Designing a minibinder for a CBS domain-containing protein from Alteromonadaceae

Target sequence: MYIHEVMTNNTEILPSNTTVMETAKKMAEMKAGLMPVYNNDKLVGIVTDRDLVVNAVAKGVSLDDSISSILSEPVLYCFKDDDTDTVLGNMSKNEVQRLVVLDSEENKQLVGVVSVGDIASKCESSDTAKSIVDCCKHYH

Starting binder, 83 residues: SSLEERKKAYERAEELLDEFSDFVLEKIVSGKISPKLLSFLAEEYAKFHKMMQNGDFDNLEEQLEEAKRKFEELKKEEEEENN

Co-folded model of the target and the binder:
Amino acid sequence: MYIHEVMTNNTEILPSNTTVMETAKKMAEMKAGLMPVYNNDKLVGIVTDRDLVVNAVAKGVSLDDSISSILSEPVLYCFKDDDTDTVLGNMSKNEVQRLVVLDSEENKQLVGVVSVGDIASKCESSDTAKSIVDCCKHYH
Amino acid sequence: SSLEERKKAYERAEELLDEFSDFVLEKIVSGKISPKLLSFLAEEYAKFHKMMQNGDFDNLEEQLEEAKRKFEELKKEEEEENN
């Protein structure tokens, strides 16, 4: 299967100066656990519900602080036409559960986001099941 | 098979953590949560993430429900102390 067959489309993006509180509100409104973050038309990171709870709230970051302080670089991504098993392998290697999806290496335009859960819900092959279990060992 | 059983356990654990993160986001957005209560929720969420990293899925659902129940107890105690 291809990533575009399992990914979440129409993902809302956030400016990097968005506050922790504003981000939480947007995630709740959209029922989204991941949002890409942009600064000056450049993808600079992602923020997850885990990041808000574990890396901001638990560490005493103010709800009025910008999310830019909890992002990490480099941004990890895949392409919409990548094979799901290849992407799962890369996710396991890099110890991530979610990726930004870009259209191509040349354009690098955001087209969605994908999680291990997205792939698990739609892929039923035994090779995919093994790849999903391997990702569990590196859940971050 | 054992492989399919672990896949299902992972998928269930992901669902439970998503449910708990929604619970935490709801409390953040409400604007009615004290720093002490918010810290409690964040610490519980971090514990559950560590259980996921270790592949320890046993009783995760029961422990998440207990965390929610304890949160409500702590919230009630805090409200009574402020009266």

The site is mostly helical. On the target, Ala24, Leu52, Val53, Val54 and Val57 form one nonpolar patch, while Val116, Ala120, Ala129, Ile132, Val133, Cys136 and Tyr139 form another. The target's charged Asp49 and Arg50 sit between them. The binder lays its first two helices across this surface, with a small contribution from its third.

Every structure and binding effect described here is a computational prediction, not a measurement. Each trial mutates the best design so far, called the parent, and is judged against it. Residues belong to the binder unless marked as the target's.

Q: Is complex formation with the target favoured or disfavoured by L3Y+E14D?

A: Favoured, in the prediction. On the first helix, Tyr3 keeps leucine's contacts with target Lys130 and Val133 and also reaches Ala129. Position 14 trades a hydrogen bond and packing with target Tyr139 for a salt bridge to target Arg50. Either the broader ring or the charge pairing could help, and both mutations enter the parent.

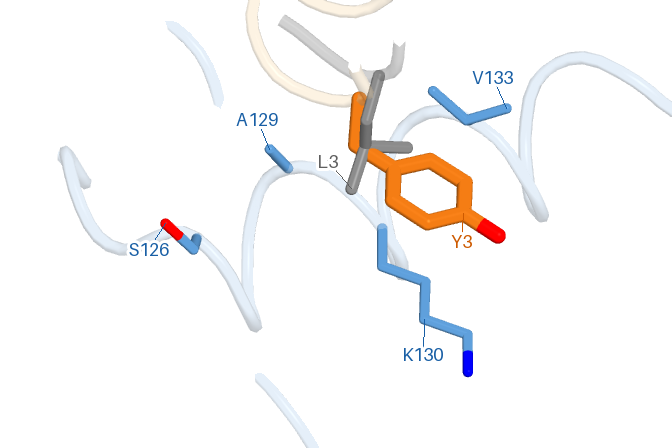
L3Y beside target Ala129, Lys130 and Val133, with the old side chain gray, the new one orange and target residues blue. These views use one predicted model apiece and draw its polar contacts as dashes; the description keeps to bonds found in a majority of the models.

Q: Does Y10D+Y45W reduce the binder's affinity for the target?

A: Yes, predicted affinity falls sharply, and no reliable complex emerges. Tyr10, on the first helix, lay against target Val116, Ile132, Cys136 and Tyr139, probably a costly place to bury a charge. Tyr45, on the second, touched target Arg50, Val53 and Val54, where tryptophan may be too bulky.

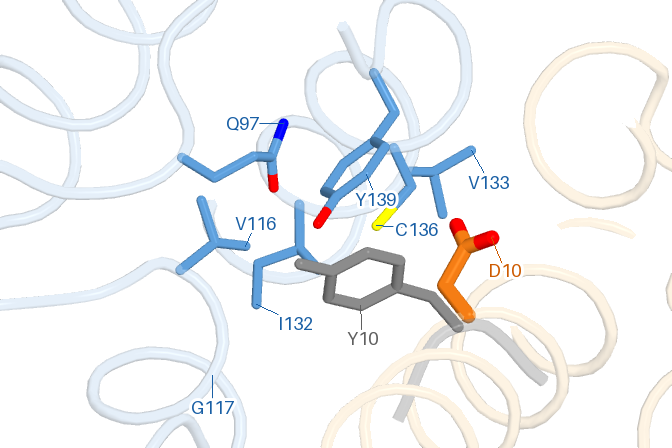
Y10D among target Val116, Ile132, Cys136 and Tyr139.

Q: Would the Y3W+Y10L+Q53F variant hurt the binder's grip on the target?

A: Yes, it is expected to weaken binding. Trp3 retains only target Ala129, and the smaller Leu10 only target Ile132 and Cys136, suggesting an underfilled pocket. On the second helix, Phe53 lies along target Lys137 to Tyr139 but cannot make glutamine's hydrogen bond to the backbone there.

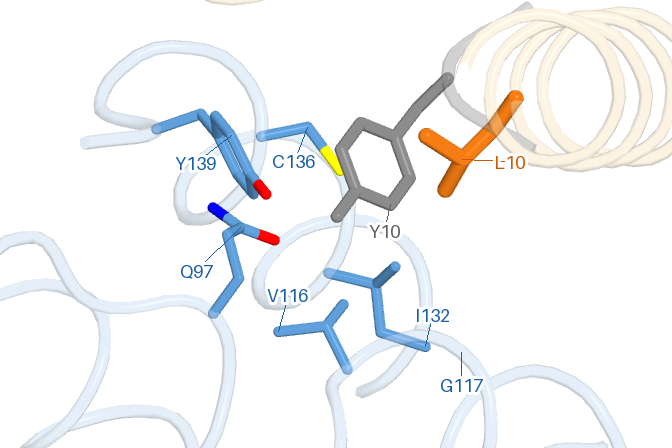
Y10L near target Val116, Ile132, Cys136 and Tyr139.

Q: Is the E4L+Y10F+L41Y variant a weaker or stronger partner for the target?

A: Stronger, the model suggests. Phe10 gives up tyrosine's hydrogen bond to target Gln97 but keeps its packing and adds target Gly117 and Ala120. Leu4 extends its position's reach from target Ser126 to Ala129. On the second helix, Tyr41 covers target Val53 and Val54, where leucine had no lasting contact. Each adds nonpolar contact, a plausible source of the gain, and all three carry forward.

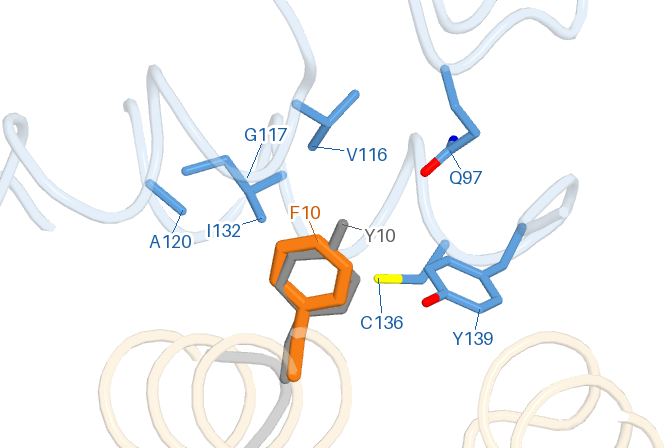
Y10F among target Gln97, Val116, Gly117, Ala120 and Ile132.

Q: Is complex formation favoured or disfavoured by Y3F+M52W?

A: Strongly disfavoured, as modelled. Phe3 loses target Val133. Met52, on the second helix, rested on target Cys136 and Tyr139, whereas tryptophan meets target Gln97 instead. Phe10 and Asp14 also lose contacts with target Tyr139, so the large ring may disrupt that whole cluster.

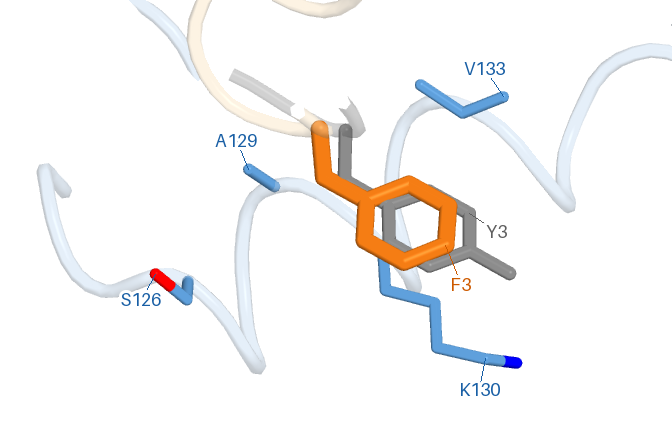
Y3F beside target Ala129, Lys130 and Val133.

Q: Does E11D+D14E reduce affinity for the target?

A: Yes, computed affinity drops steeply, with no dependable binding arrangement. Glu11 touched target Ala120, while Asp14 bonded to target Arg50 and Tyr139. Both mutations preserve charge, so side-chain reach or aspartate's poorer helix-forming tendency may matter.

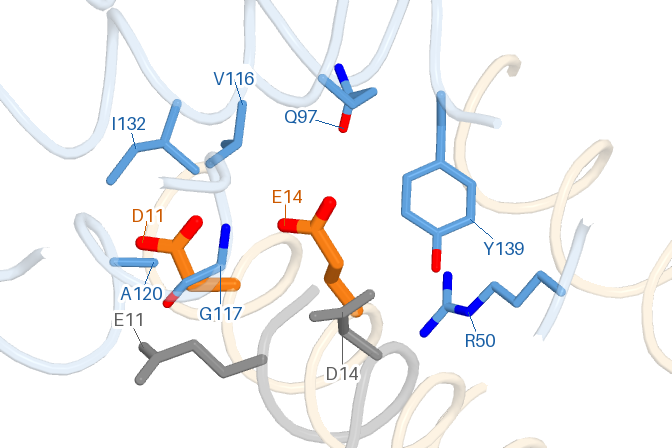
D14E and E11D, laid onto the parent's pose, near target Arg50, Ala120 and Tyr139.

Q: Would L25P+L38F hurt the binder's grip?

A: Yes, binding is predicted to be much weaker, and the model finds no convincing placement. Leu25 touched target Ala24, Met27 and Asp49 from the first helix, which proline would likely distort. Leu38, on the second, touched target Val57, and its ring replacement may contribute too.

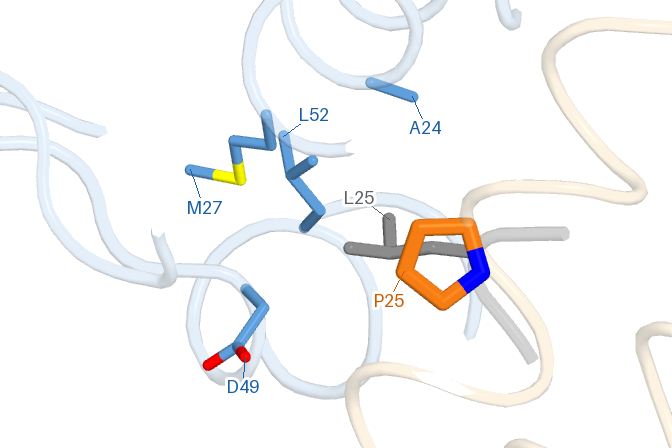
L25P near target Ala24, Met27, Asp49 and Leu52.

Q: Is Y41L+H49Y+Q53E a weaker or stronger partner?

A: Weaker, by prediction. All three lie on the second helix. Leu41 lets go of target Val53 and Val54. Tyr49 meets target Arg50 instead of Tyr139 and His140. Both histidine and glutamine had hydrogen-bonded to target Tyr139's backbone, and neither replacement does. Any of these losses could be responsible.

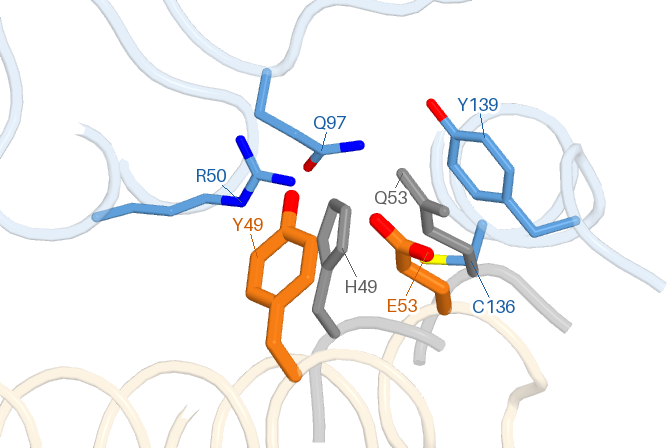
Q53E and H49Y near target Arg50 and Tyr139, with the old binder laid onto the new pose.

Q: Is complex formation favoured or disfavoured by F10Y+L25M?

A: Heavily disfavoured in the calculation. Tyr10 gains a hydrogen bond to target Gly117's backbone but loses target Tyr139. Met25 keeps leucine's contacts and adds target Leu52. These modest shifts do not explain so large a drop, though burying a hydroxyl or restraining a flexible methionine may carry a cost.

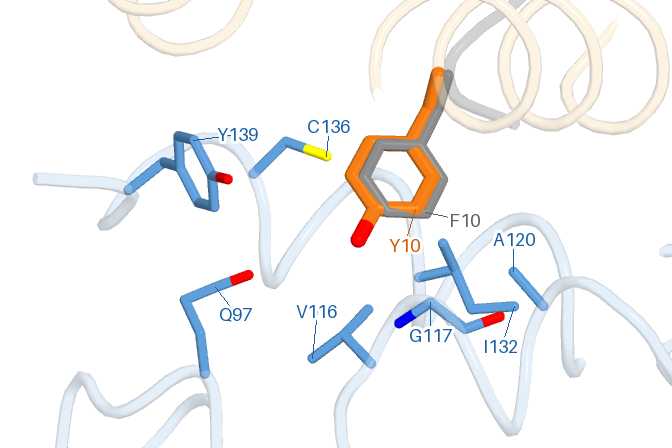
F10Y among target Val116, Gly117, Ile132 and Tyr139.

Q: Does Y3I+D14E reduce affinity?

A: No, predicted affinity holds about steady, and the parent stays. Ile3 keeps tyrosine's contacts and adds target Ser126. Glu14 preserves the bonds to target Arg50 and Tyr139. Since glutamate is tolerated here, E11D becomes the likelier culprit in the earlier E11D+D14E trial.

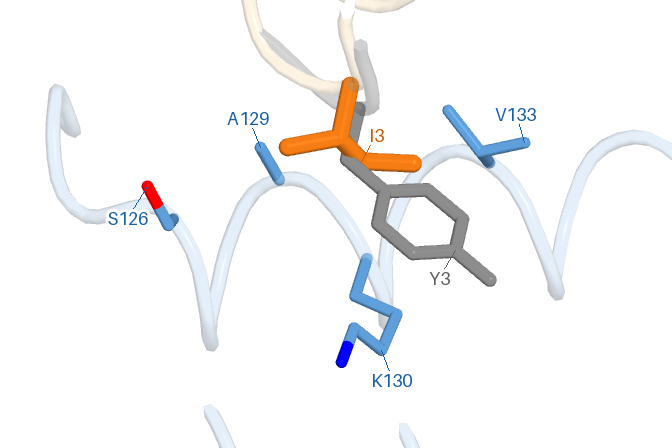
Y3I beside target Ser126, Ala129, Lys130 and Val133.

Q: Would E11S+M52Y hurt the binder's grip?

A: Yes, it is expected to loosen it greatly. The short Ser11 only grazes target Ala120 and Ser121. Tyr52 leaves target Cys136 and Tyr139 to hydrogen-bond with Gln97, and Phe10 and Asp14 again lose contacts with target Tyr139. The echo of M52W suggests that rings fit poorly here.

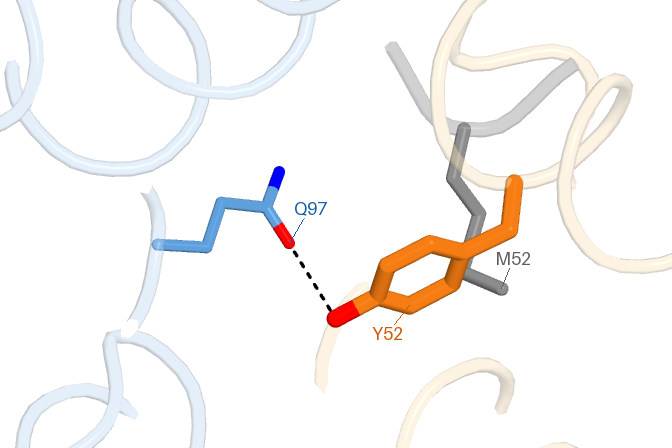
M52Y beside target Gln97, with the old binder laid onto the new pose.

Q: Is Y45R+M52L a weaker or stronger partner?

A: Stronger, according to the model. Arg45 keeps target Val54 but drops tyrosine's contacts with target Arg50 and His140. Leu52 holds target Cys136 and Tyr139 as methionine did, perhaps with less flexibility to give up. The contacts offer no clear reason for the gain. Both mutations join the parent.

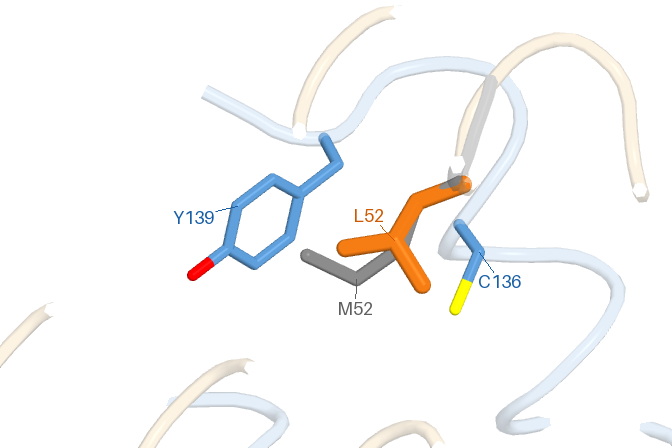
M52L against target Cys136 and Tyr139.

Q: Is complex formation favoured or disfavoured by F10K+L25F?

A: Strongly disfavoured, with no trustworthy complex predicted. Like aspartate before it, lysine brings charge to the largely nonpolar pocket that Phe10 filled. Phenylalanine at 25 may also crowd target Ala24 and Leu52, where leucine sat.

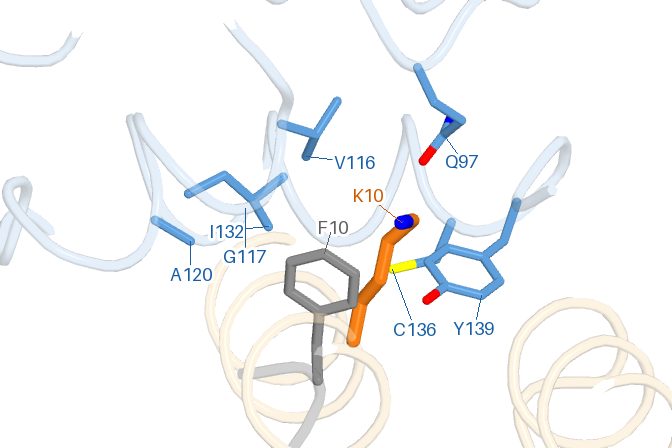
F10K, laid onto the parent's pose, among target Val116, Ile132, Cys136 and Tyr139.

Q: Does Q53S+F57I reduce affinity?

A: Yes, modelled affinity decreases greatly. Ser53 still touches target Lys137, but its hydrogen bond moves from the backbone of target Tyr139 to that of Cys136. On the third helix, Phe57 covered target Val133 and Cys136, which isoleucine seems too short to reach.

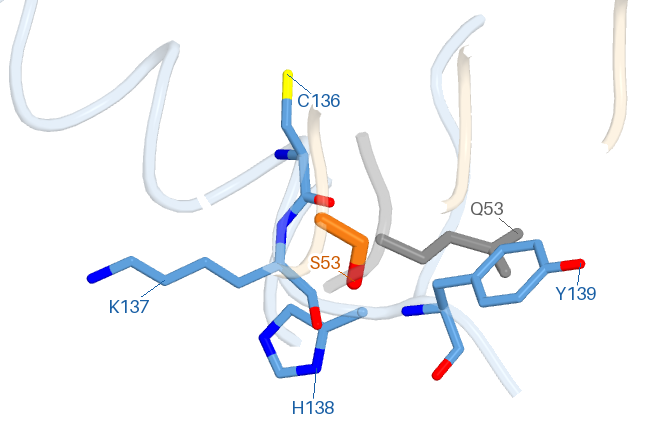
Q53S beside target Cys136, Lys137 and Tyr139.

Q: Would Y3I+L25I+L52M hurt the binder's grip?

A: Yes, it is predicted to weaken binding. Ile3 adds target Ser126, Ile25 adds target Asp49, and Met52 matches leucine's contacts. However, Leu4 loses target Ser126 and Ala129, and Asp14 stops packing against target Tyr139. Extra contacts at mutated positions may be outweighed by losses nearby.

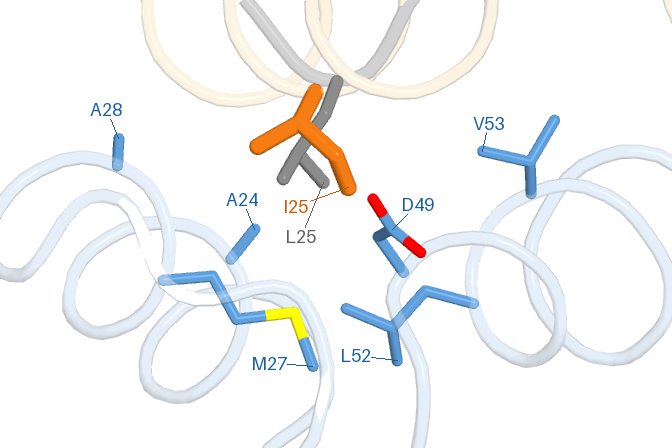
L25I near target Ala24, Asp49 and Leu52.

Q: Is S21R+L52V a weaker or stronger partner?

A: Far weaker in the prediction, which yields no credible complex. Ser21, on the first helix, hydrogen-bonded to target Asp49. Arginine offers a complementary charge but may be too large there, and target Arg50 is close by. Valine at 52 may fall short of target Cys136 and Tyr139.

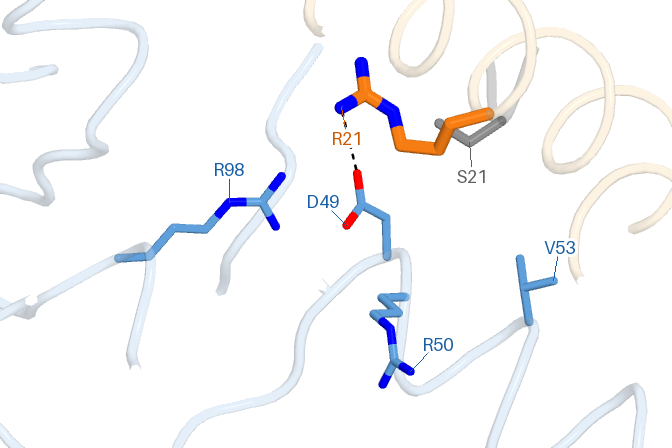
S21R near target Asp49, Arg50, Val53 and Arg98.

Q: Is complex formation favoured or disfavoured by L17Q+F57M?

A: Greatly disfavoured, as computed. Leu17, on the first helix, leaned on target Tyr139, which the polar glutamine only brushes. Met57, like isoleucine, fails to hold target Val133 and Cys136, suggesting that the ring's breadth matters.

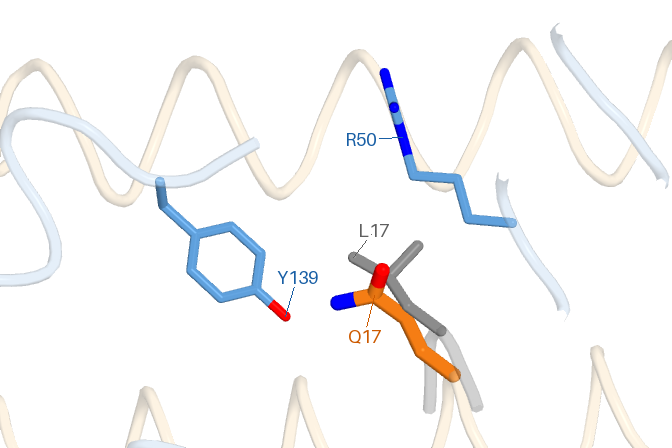
L17Q beside target Arg50 and Tyr139.

The best design overall carries L3Y+E4L+Y10F+E14D+L41Y+Y45R+M52L. It is predicted to bind far better than the start, with a confidently modelled interface.

Final sequence: SSYLERKKAFERADELLDEFSDFVLEKIVSGKISPKLLSFYAEERAKFHKMLQNGDFDNLEEQLEEAKRKFEELKKEEEEENN

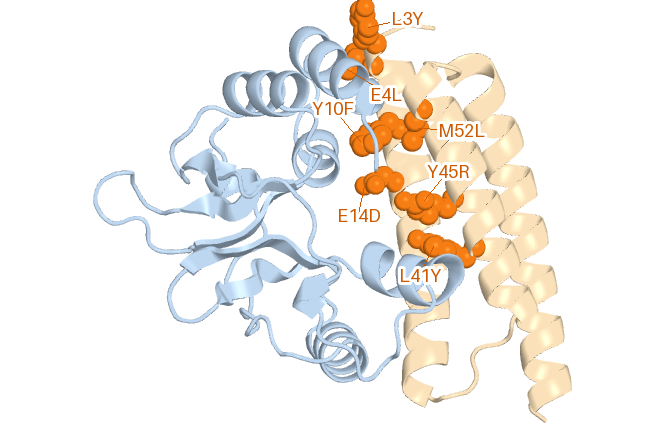
The final complex, with the target pale blue, the binder pale orange and side chains that differ from the start as orange spheres.

Because mutations always came in groups, what this target wants is an inference. The predictions favour phenylalanine at 10, filling the pocket between target Val116, Ile132 and Tyr139, with leucines at 17 and 52 against target Tyr139 and phenylalanine at 57 over target Val133 and Cys136. They favour nonpolar coverage from Tyr3 and Leu4 near target Ala129, from Leu25 at target Ala24, and from Tyr41 over target Val53 and Val54.

Among polar positions, the predictions favour an acid at 14 for target Arg50, a small serine at 21 for target Asp49, and glutamine at 53 for target Tyr139's backbone. They argue against charge at 10, shorter side chains at 11, proline at 25, rings at 52 and losing the ring at 57.